# A helical minibinder against a bacterial hydrogenase maturation protease

The surface covered by the binder was a largely hydrophobic, mostly helical patch on a bacterial hydrogenase maturation protease, lined with leucines and alanines and broken by a few polar side chains. The 81-residue minibinder met it with its second and third helices. None of these binders was made or assayed, so every structure and binding effect is a computed prediction.

Target sequence: MQPTTTIIGMGNPILSDDAVGVLLAQDVEKALCGRPDVRVVTECSVGGLNLLEYLEGFEQAVVLDAIRTRGGVPGRCYRFTAVDLKPTAHLCNVHDANFATALALGRLLGYPLPADRDIHVFAVEIVDDTTFGTSLTPQVARHYAACRRRVLRGLRTLLGAAPVPIASGHGAG

Starting binder sequence: MGEEFTKIIKELEDKIIKLMEEADSPPSDDEFKQIVELFMELIEVFEEGKDSMNEEEKEAMKEILMRLFKKFEEFIEEISQ

Backbone model:
Amino acid sequence: MQPTTTIIGMGNPILSDDAVGVLLAQDVEKALCGRPDVRVVTECSVGGLNLLEYLEGFEQAVVLDAIRTRGGVPGRCYRFTAVDLKPTAHLCNVHDANFATALALGRLLGYPLPADRDIHVFAVEIVDDTTFGTSLTPQVARHYAACRRRVLRGLRTLLGAAPVPIASGHGAG
Amino acid sequence: MGEEFTKIIKELEDKIIKLMEEADSPPSDDEFKQIVELFMELIEVFEEGKDSMNEEEKEAMKEILMRLFKKFEEFIEEISQ
Repeated sequence: MQPTTTIIGMGNPILSDDAVGVLLAQDVEKALCGRPDVRVVTECSVGGLNLLEYLEGFEQAVVLDAIRTRGGVPGRCYRFTAVDLKPTAHLCNVHDANFATALALGRLLGYPLPADRDIHVFAVEIVDDTTFGTSLTPQVARHYAACRRRVLRGLRTLLGAAPVPIASGHGAG
Repeated sequence: MGEEFTKIIKELEDKIIKLMEEADSPPSDDEFKQIVELFMELIEVFEEGKDSMNEEEKEAMKEILMRLFKKFEEFIEEISQ
């Protein structure tokens, strides 16, 4: 059976809070162990067009990432889809603009990408992504368990029950 | 008709490259916004014009878009350091 959903942990695990997506993906991988319908990538440090290669051929994608917003509360977990990544003057950061632009280009070029509504993002508000270290800042760390619960709850809704393979010849590629 | 879209696309490409080369380090929010808006305009112009292009024209324009996006990714990496 080929997985239909990909889950990608974005970030650099040695840059303090930039590890949060990687850590969430590791917890997701453990929680979803044995599901044939899901592929988990626990560490992805590429973006833009290179990130699209990770999305190709999947029906659904979930991106677990760090974010910094003006006035954002450290540890807050946002949930949105690529529909909300408008390539307009309202983009707040470089990485969202790069991802939105890459998606537009990929669709134009005929890349087999999931629909915008099927590209889900869970983003955790962070404090520090420049200091070398494998630990989250205290501000992010104290909210991590809540972030993990929100992500896992969202994934259970998106994925539903694990496939039961008794008469599942449809899954043969 | 395909010639008209091809000319517009090349003009937008030149503008985007020039803006990226002339941008402050780091660019202001307005500079960055302008570069992204022009890139999205270029993609929209190609989308509008693709049915007026033959396959050779489409392939040439796709190569331009891919090359330009790689330059944009390099620009993004430089300002994210």

Each variant was built from, and compared with, the best design at that point, called the parent. All edits refer to binder positions.

## Helix 3 near target L49

What M66L produced was essentially unaltered predicted binding, and the parent was retained. In helix 3, M66 had bridged target L49 and L109, whereas the shorter leucine reached only L109. A distant salt bridge between binder D29 and target R70 also disappeared, with little net consequence.

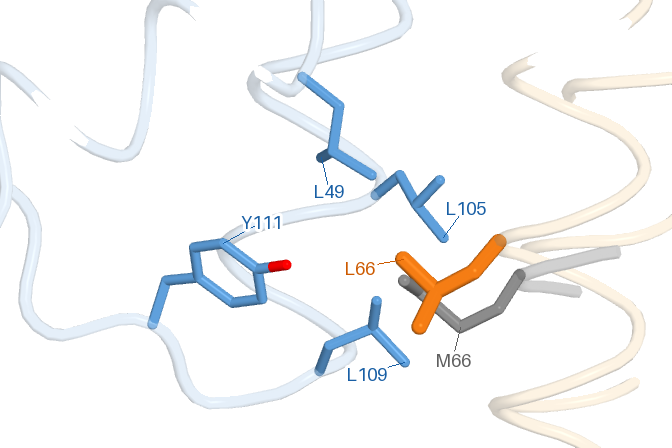
M66L beside target L49, L105, L109 and Y111, with the old side chain in gray, the new one in orange and target residues in blue. These views use one predicted model apiece and draw its polar contacts as dashes; only those that persist from model to model count as bonds in the text.

Were the binder to take on F69L and E73K, the predicted result would be a loss of binding. F69 had lain against target G48, L49, T101, A102 and L105, while E73 hydrogen-bonded to the backbone of target L49. Leucine may have filled the site poorly, and lysine cannot accept a hydrogen bond. However, the variant could not be placed reliably on the target, and neither edit could be singled out. Both were dropped.

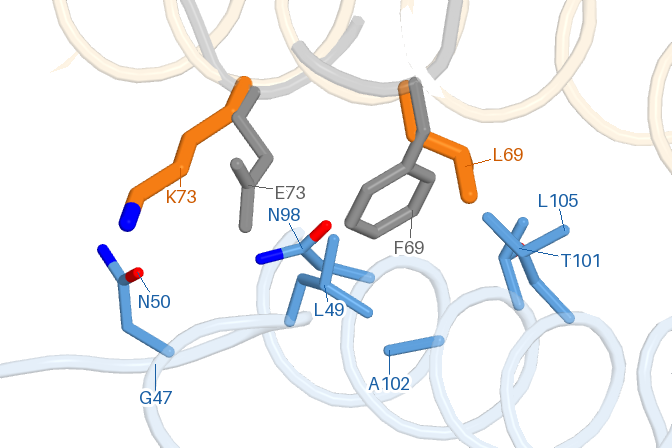
F69L and E73K, laid onto the parent's pose, near target G47, L49, N98, T101, A102 and L105.

## The central face around target T101 and its flanks

Judged against the parent, the M40H variant's modelled hold on the target was firmer. In helix 2, M40 had touched target P87, T101 and A104. Histidine kept P87 and T101, exchanged A104 for A100, and formed a hydrogen bond to T101. Giving the threonine a polar partner within a hydrophobic surface plausibly explained the gain. M40H was carried forward.

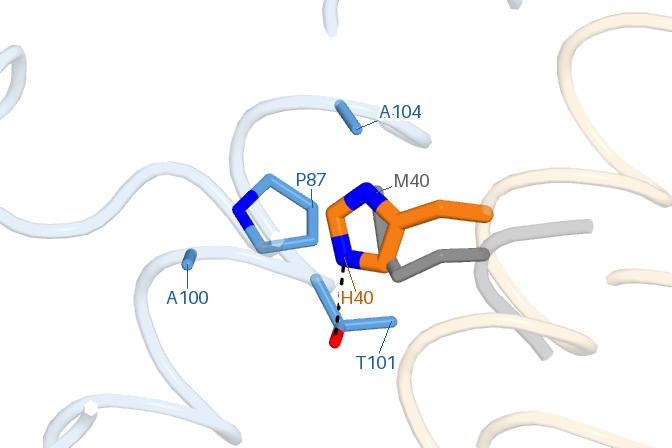
M40H with target P87, A100, T101 and A104.

With M66E and F72L, predicted engagement with the target faded sharply, and the pair was discarded. M66 had rested on target L49 and L109, and F72, also in helix 3, on target N98 and T101. No dependable bound arrangement emerged for the variant. Since leucine had been tolerated at position 66, a charge between the target's leucines was a plausible cause, but losing the F72 ring could also have contributed.

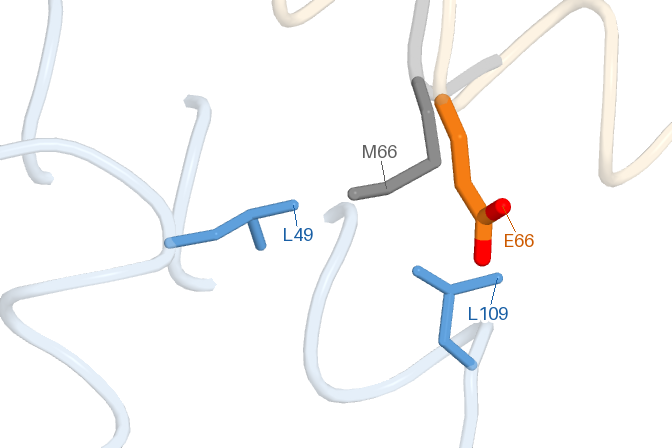
M66E near target L49 and L109.

For the F32Y variant, the computed affinity declined, so phenylalanine stayed. In helix 2, F32 had covered target V94 and A97, but tyrosine kept only A97. The added hydroxyl may have suited this nonpolar spot poorly and shifted the ring.

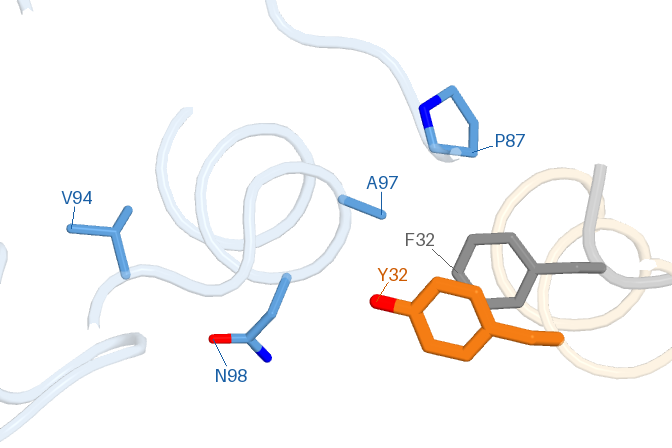
F32Y with target P87, V94, A97 and N98.

What F69M produced was tighter predicted binding, and this variant became the parent. Methionine gave up the ring's contact with target G48 but retained target L49, T101, A102 and L105. An aromatic residue was therefore not required here. The contacts alone did not explain the gain, although a flexible, unbranched chain may have fitted the site with less strain.

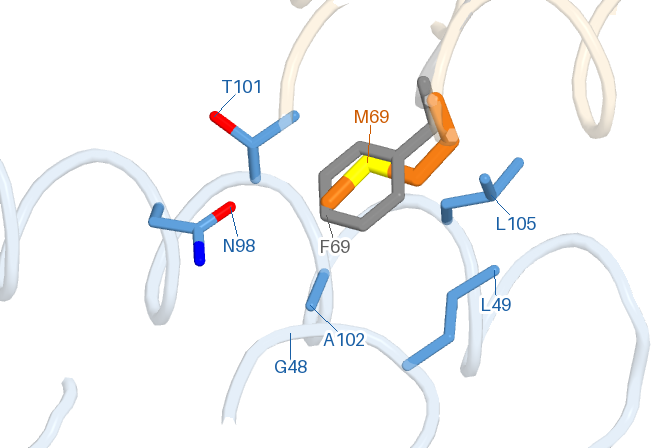
F69M among target G48, L49, N98, T101, A102 and L105.

Were I43M and E48R added together, the expected result would be an improvement in binding. In helix 2, M43 met the same target residues as the isoleucine had: A104, L105 and L108. Binder position 48 made no persistent target contact as either glutamate or arginine, and H40 lost its contact with target A100. A closer methionine fit or the shift in charge might have helped, but the two could not be separated. Both edits were kept.

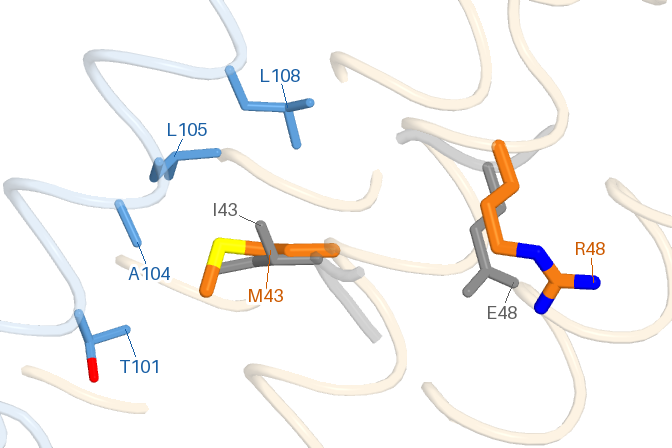
I43M and E48R, shown with target T101, A104, L105 and L108.

## Helix 2 near target A97 and T101

Relative to this parent, the V36F variant's predicted hold was looser, and it was set aside. V36 had only grazed target A97 and T101, whereas phenylalanine pressed against target P87 and A97. The added contact thus brought no benefit, perhaps because the ring was too bulky for the space between the proteins.

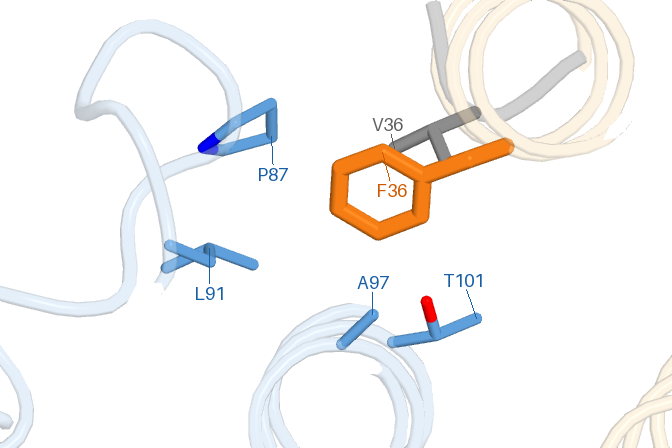
V36F with target P87, L91, A97 and T101.

When F32Y and V36F were combined, modelled engagement fell steeply, and neither was adopted. Y32 retained target V94 but lost A97, while F36 again met target P87 and A97. Binder F72 also lost contact with target N98. Each edit had been unfavorable alone, and two rings one helical turn apart may have crowded each other and disturbed the wider interface.

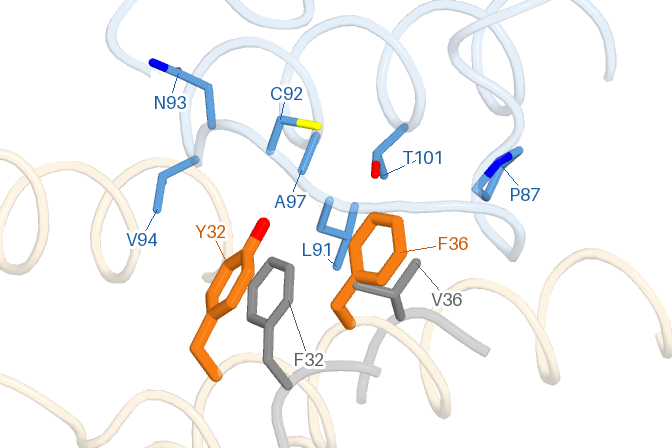
V36F and F32Y near target P87, L91, V94, A97 and T101.

For the F39L variant, the predicted affinity dropped, and the parent stood. F39 had sat against target T101, which the smaller leucine scarcely reached. The ring's reach appeared to matter, since hydrophobic character alone did not replace it.

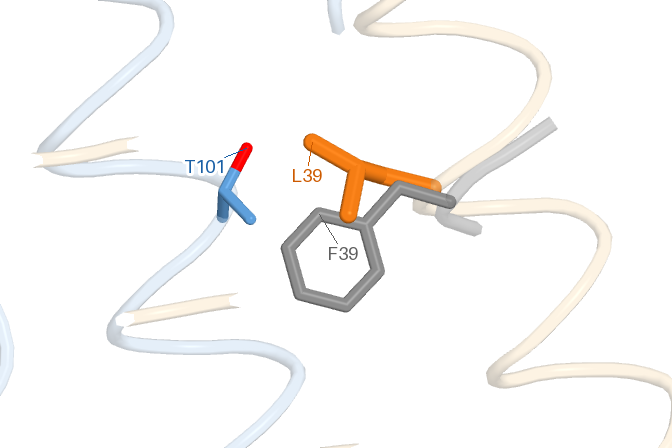
F39L beside target T101.

What V36F and V45T produced together was weaker computed binding, so both were left out. In place of valine's slight contacts, F36 lay on target P87, A97 and A100, while binder F72 again lost target N98. Position 45 had no stable target contact before or after. The result resembled that of V36F alone, with no sign that threonine compensated.

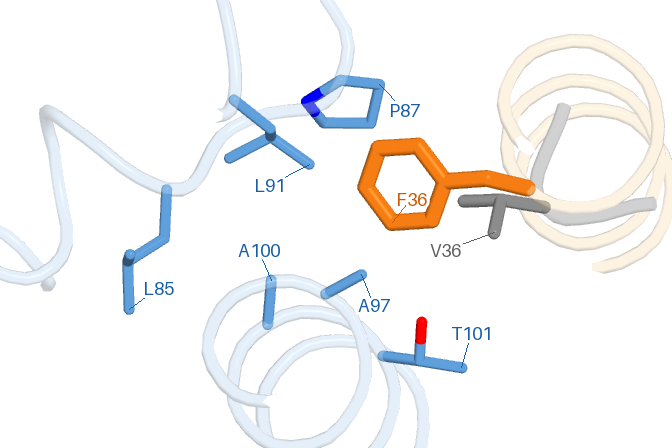
V36F with target L85, P87, L91, A97, A100 and T101.

## The rim of the interface

Were the binder to acquire K33S and I79Y, the predicted result would be reduced binding. Neither lysine nor serine at position 33 engaged the target steadily, and Y79, near the end of helix 3, touched target V94 just as isoleucine had. The contacts did not explain the decline. Serine's lower helix propensity or a poorer tyrosine fit could have contributed, and neither edit was retained.

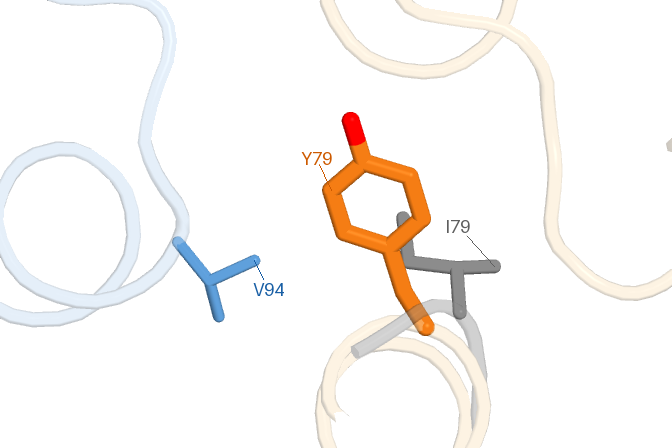
I79Y beside target V94.

Judged against the parent, the variant with F32T and K62R had a far looser predicted hold and went no further. T32 lost the phenylalanine's contact with target A97 and only brushed V94. In helix 3, R62 preserved the lysine's positive charge and its contact with target L109. Lost hydrophobic cover at position 32 was the likelier cause, although neither edit was examined alone.

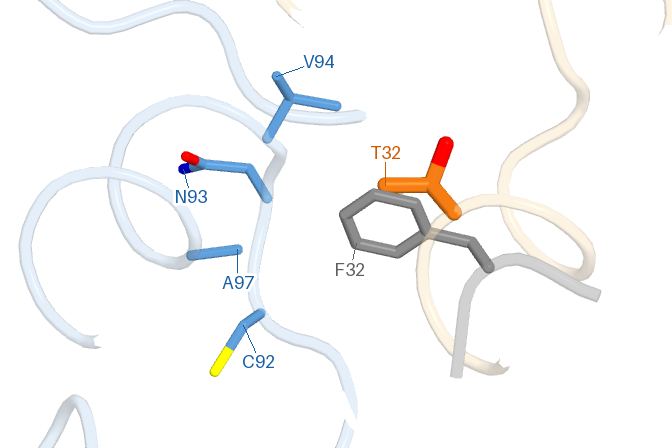
F32T near target C92, N93, V94 and A97.

The D29G variant's expected engagement with the target faded, and aspartate was kept. The starting design's salt bridge to target R70 was no longer a steady feature in this parent, and glycine made no lasting contact either. The cause may instead have lain within the binder, as glycine tends to destabilize helices.

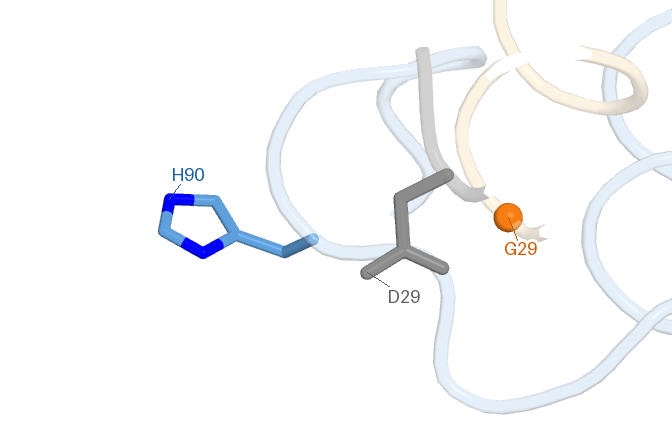
D29G near target H90.

For the E73Y variant, the modelled affinity declined substantially, and the edit was not taken up. Tyrosine lay against target G47 but gave up the glutamate's hydrogen bond to the target L49 backbone. Binder F72 also lost target N98. The ring apparently could not replace a polar anchor, a reading consistent with the earlier variant containing E73K.

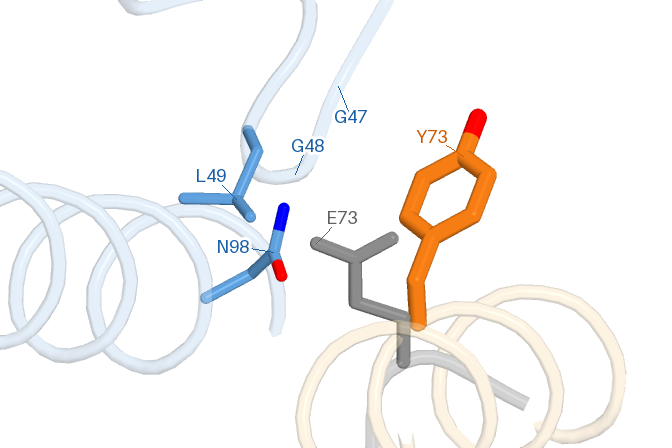
E73Y with target G47, G48, L49 and N98.

What I76A produced was weaker predicted binding, leaving the parent unchanged. In helix 3, I76 had packed against target V94 and N98, both of which alanine only skimmed. Shortening the side chain probably left a gap.

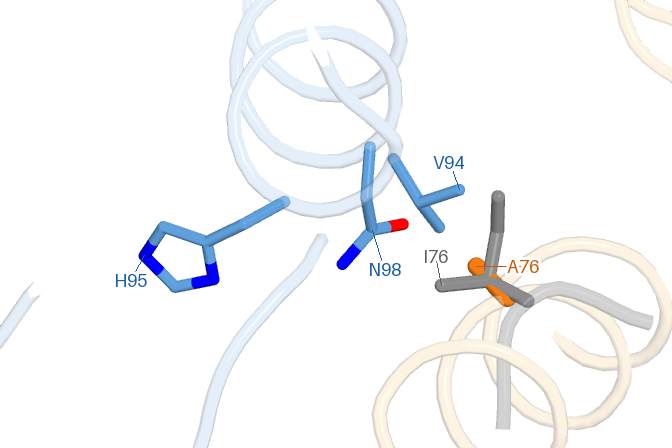
I76A with target V94, H95 and N98.

## The full binding surface

The best design carried M40H, I43M, E48R and F69M. It was predicted to bind far better than the starting design, and its interface was modelled with confidence.

Final binder sequence: MGEEFTKIIKELEDKIIKLMEEADSPPSDDEFKQIVELFHELMEVFERGKDSMNEEEKEAMKEILMRLMKKFEEFIEEISQ

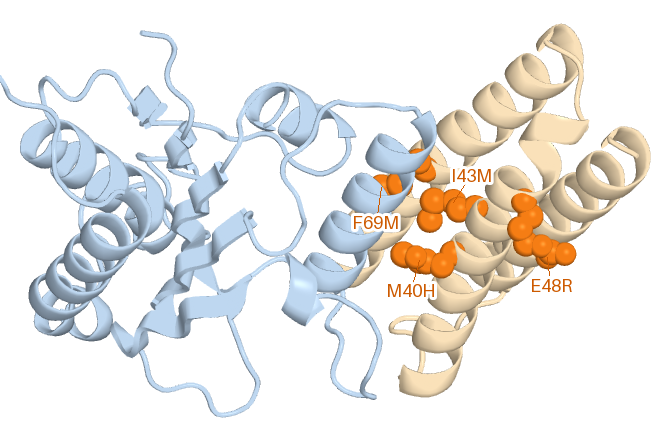
The final complex, with the target in pale blue, the binder in pale orange and side chains that differ from the start as orange spheres.

Overall, the predictions favored a fitted hydrophobic face with specific polar anchors. Methionine suited binder position 69, against target L49, T101, A102 and L105. M43 covered target A104, L105 and L108, though its benefit was seen only alongside R48. Binder F46, E47, K62, L65 and M66 completed the cover of the target's leucines, with leucine also tolerated at 66.

Around target V94, A97, N98 and T101, the predictions favored sizeable nonpolar side chains: binder F32, F39 and I76, accompanied by F72 and I79. The favored polar anchors were binder H40, bonded to target T101, and binder E73, bonded to the target L49 backbone.

The models argued against a bulky ring at binder position 36, tyrosine at 32 or 73, smaller side chains at 39 or 76, and glycine at 29. Less certainly, because these edits came in pairs, they also disfavored threonine at 32 and a negative charge at 66.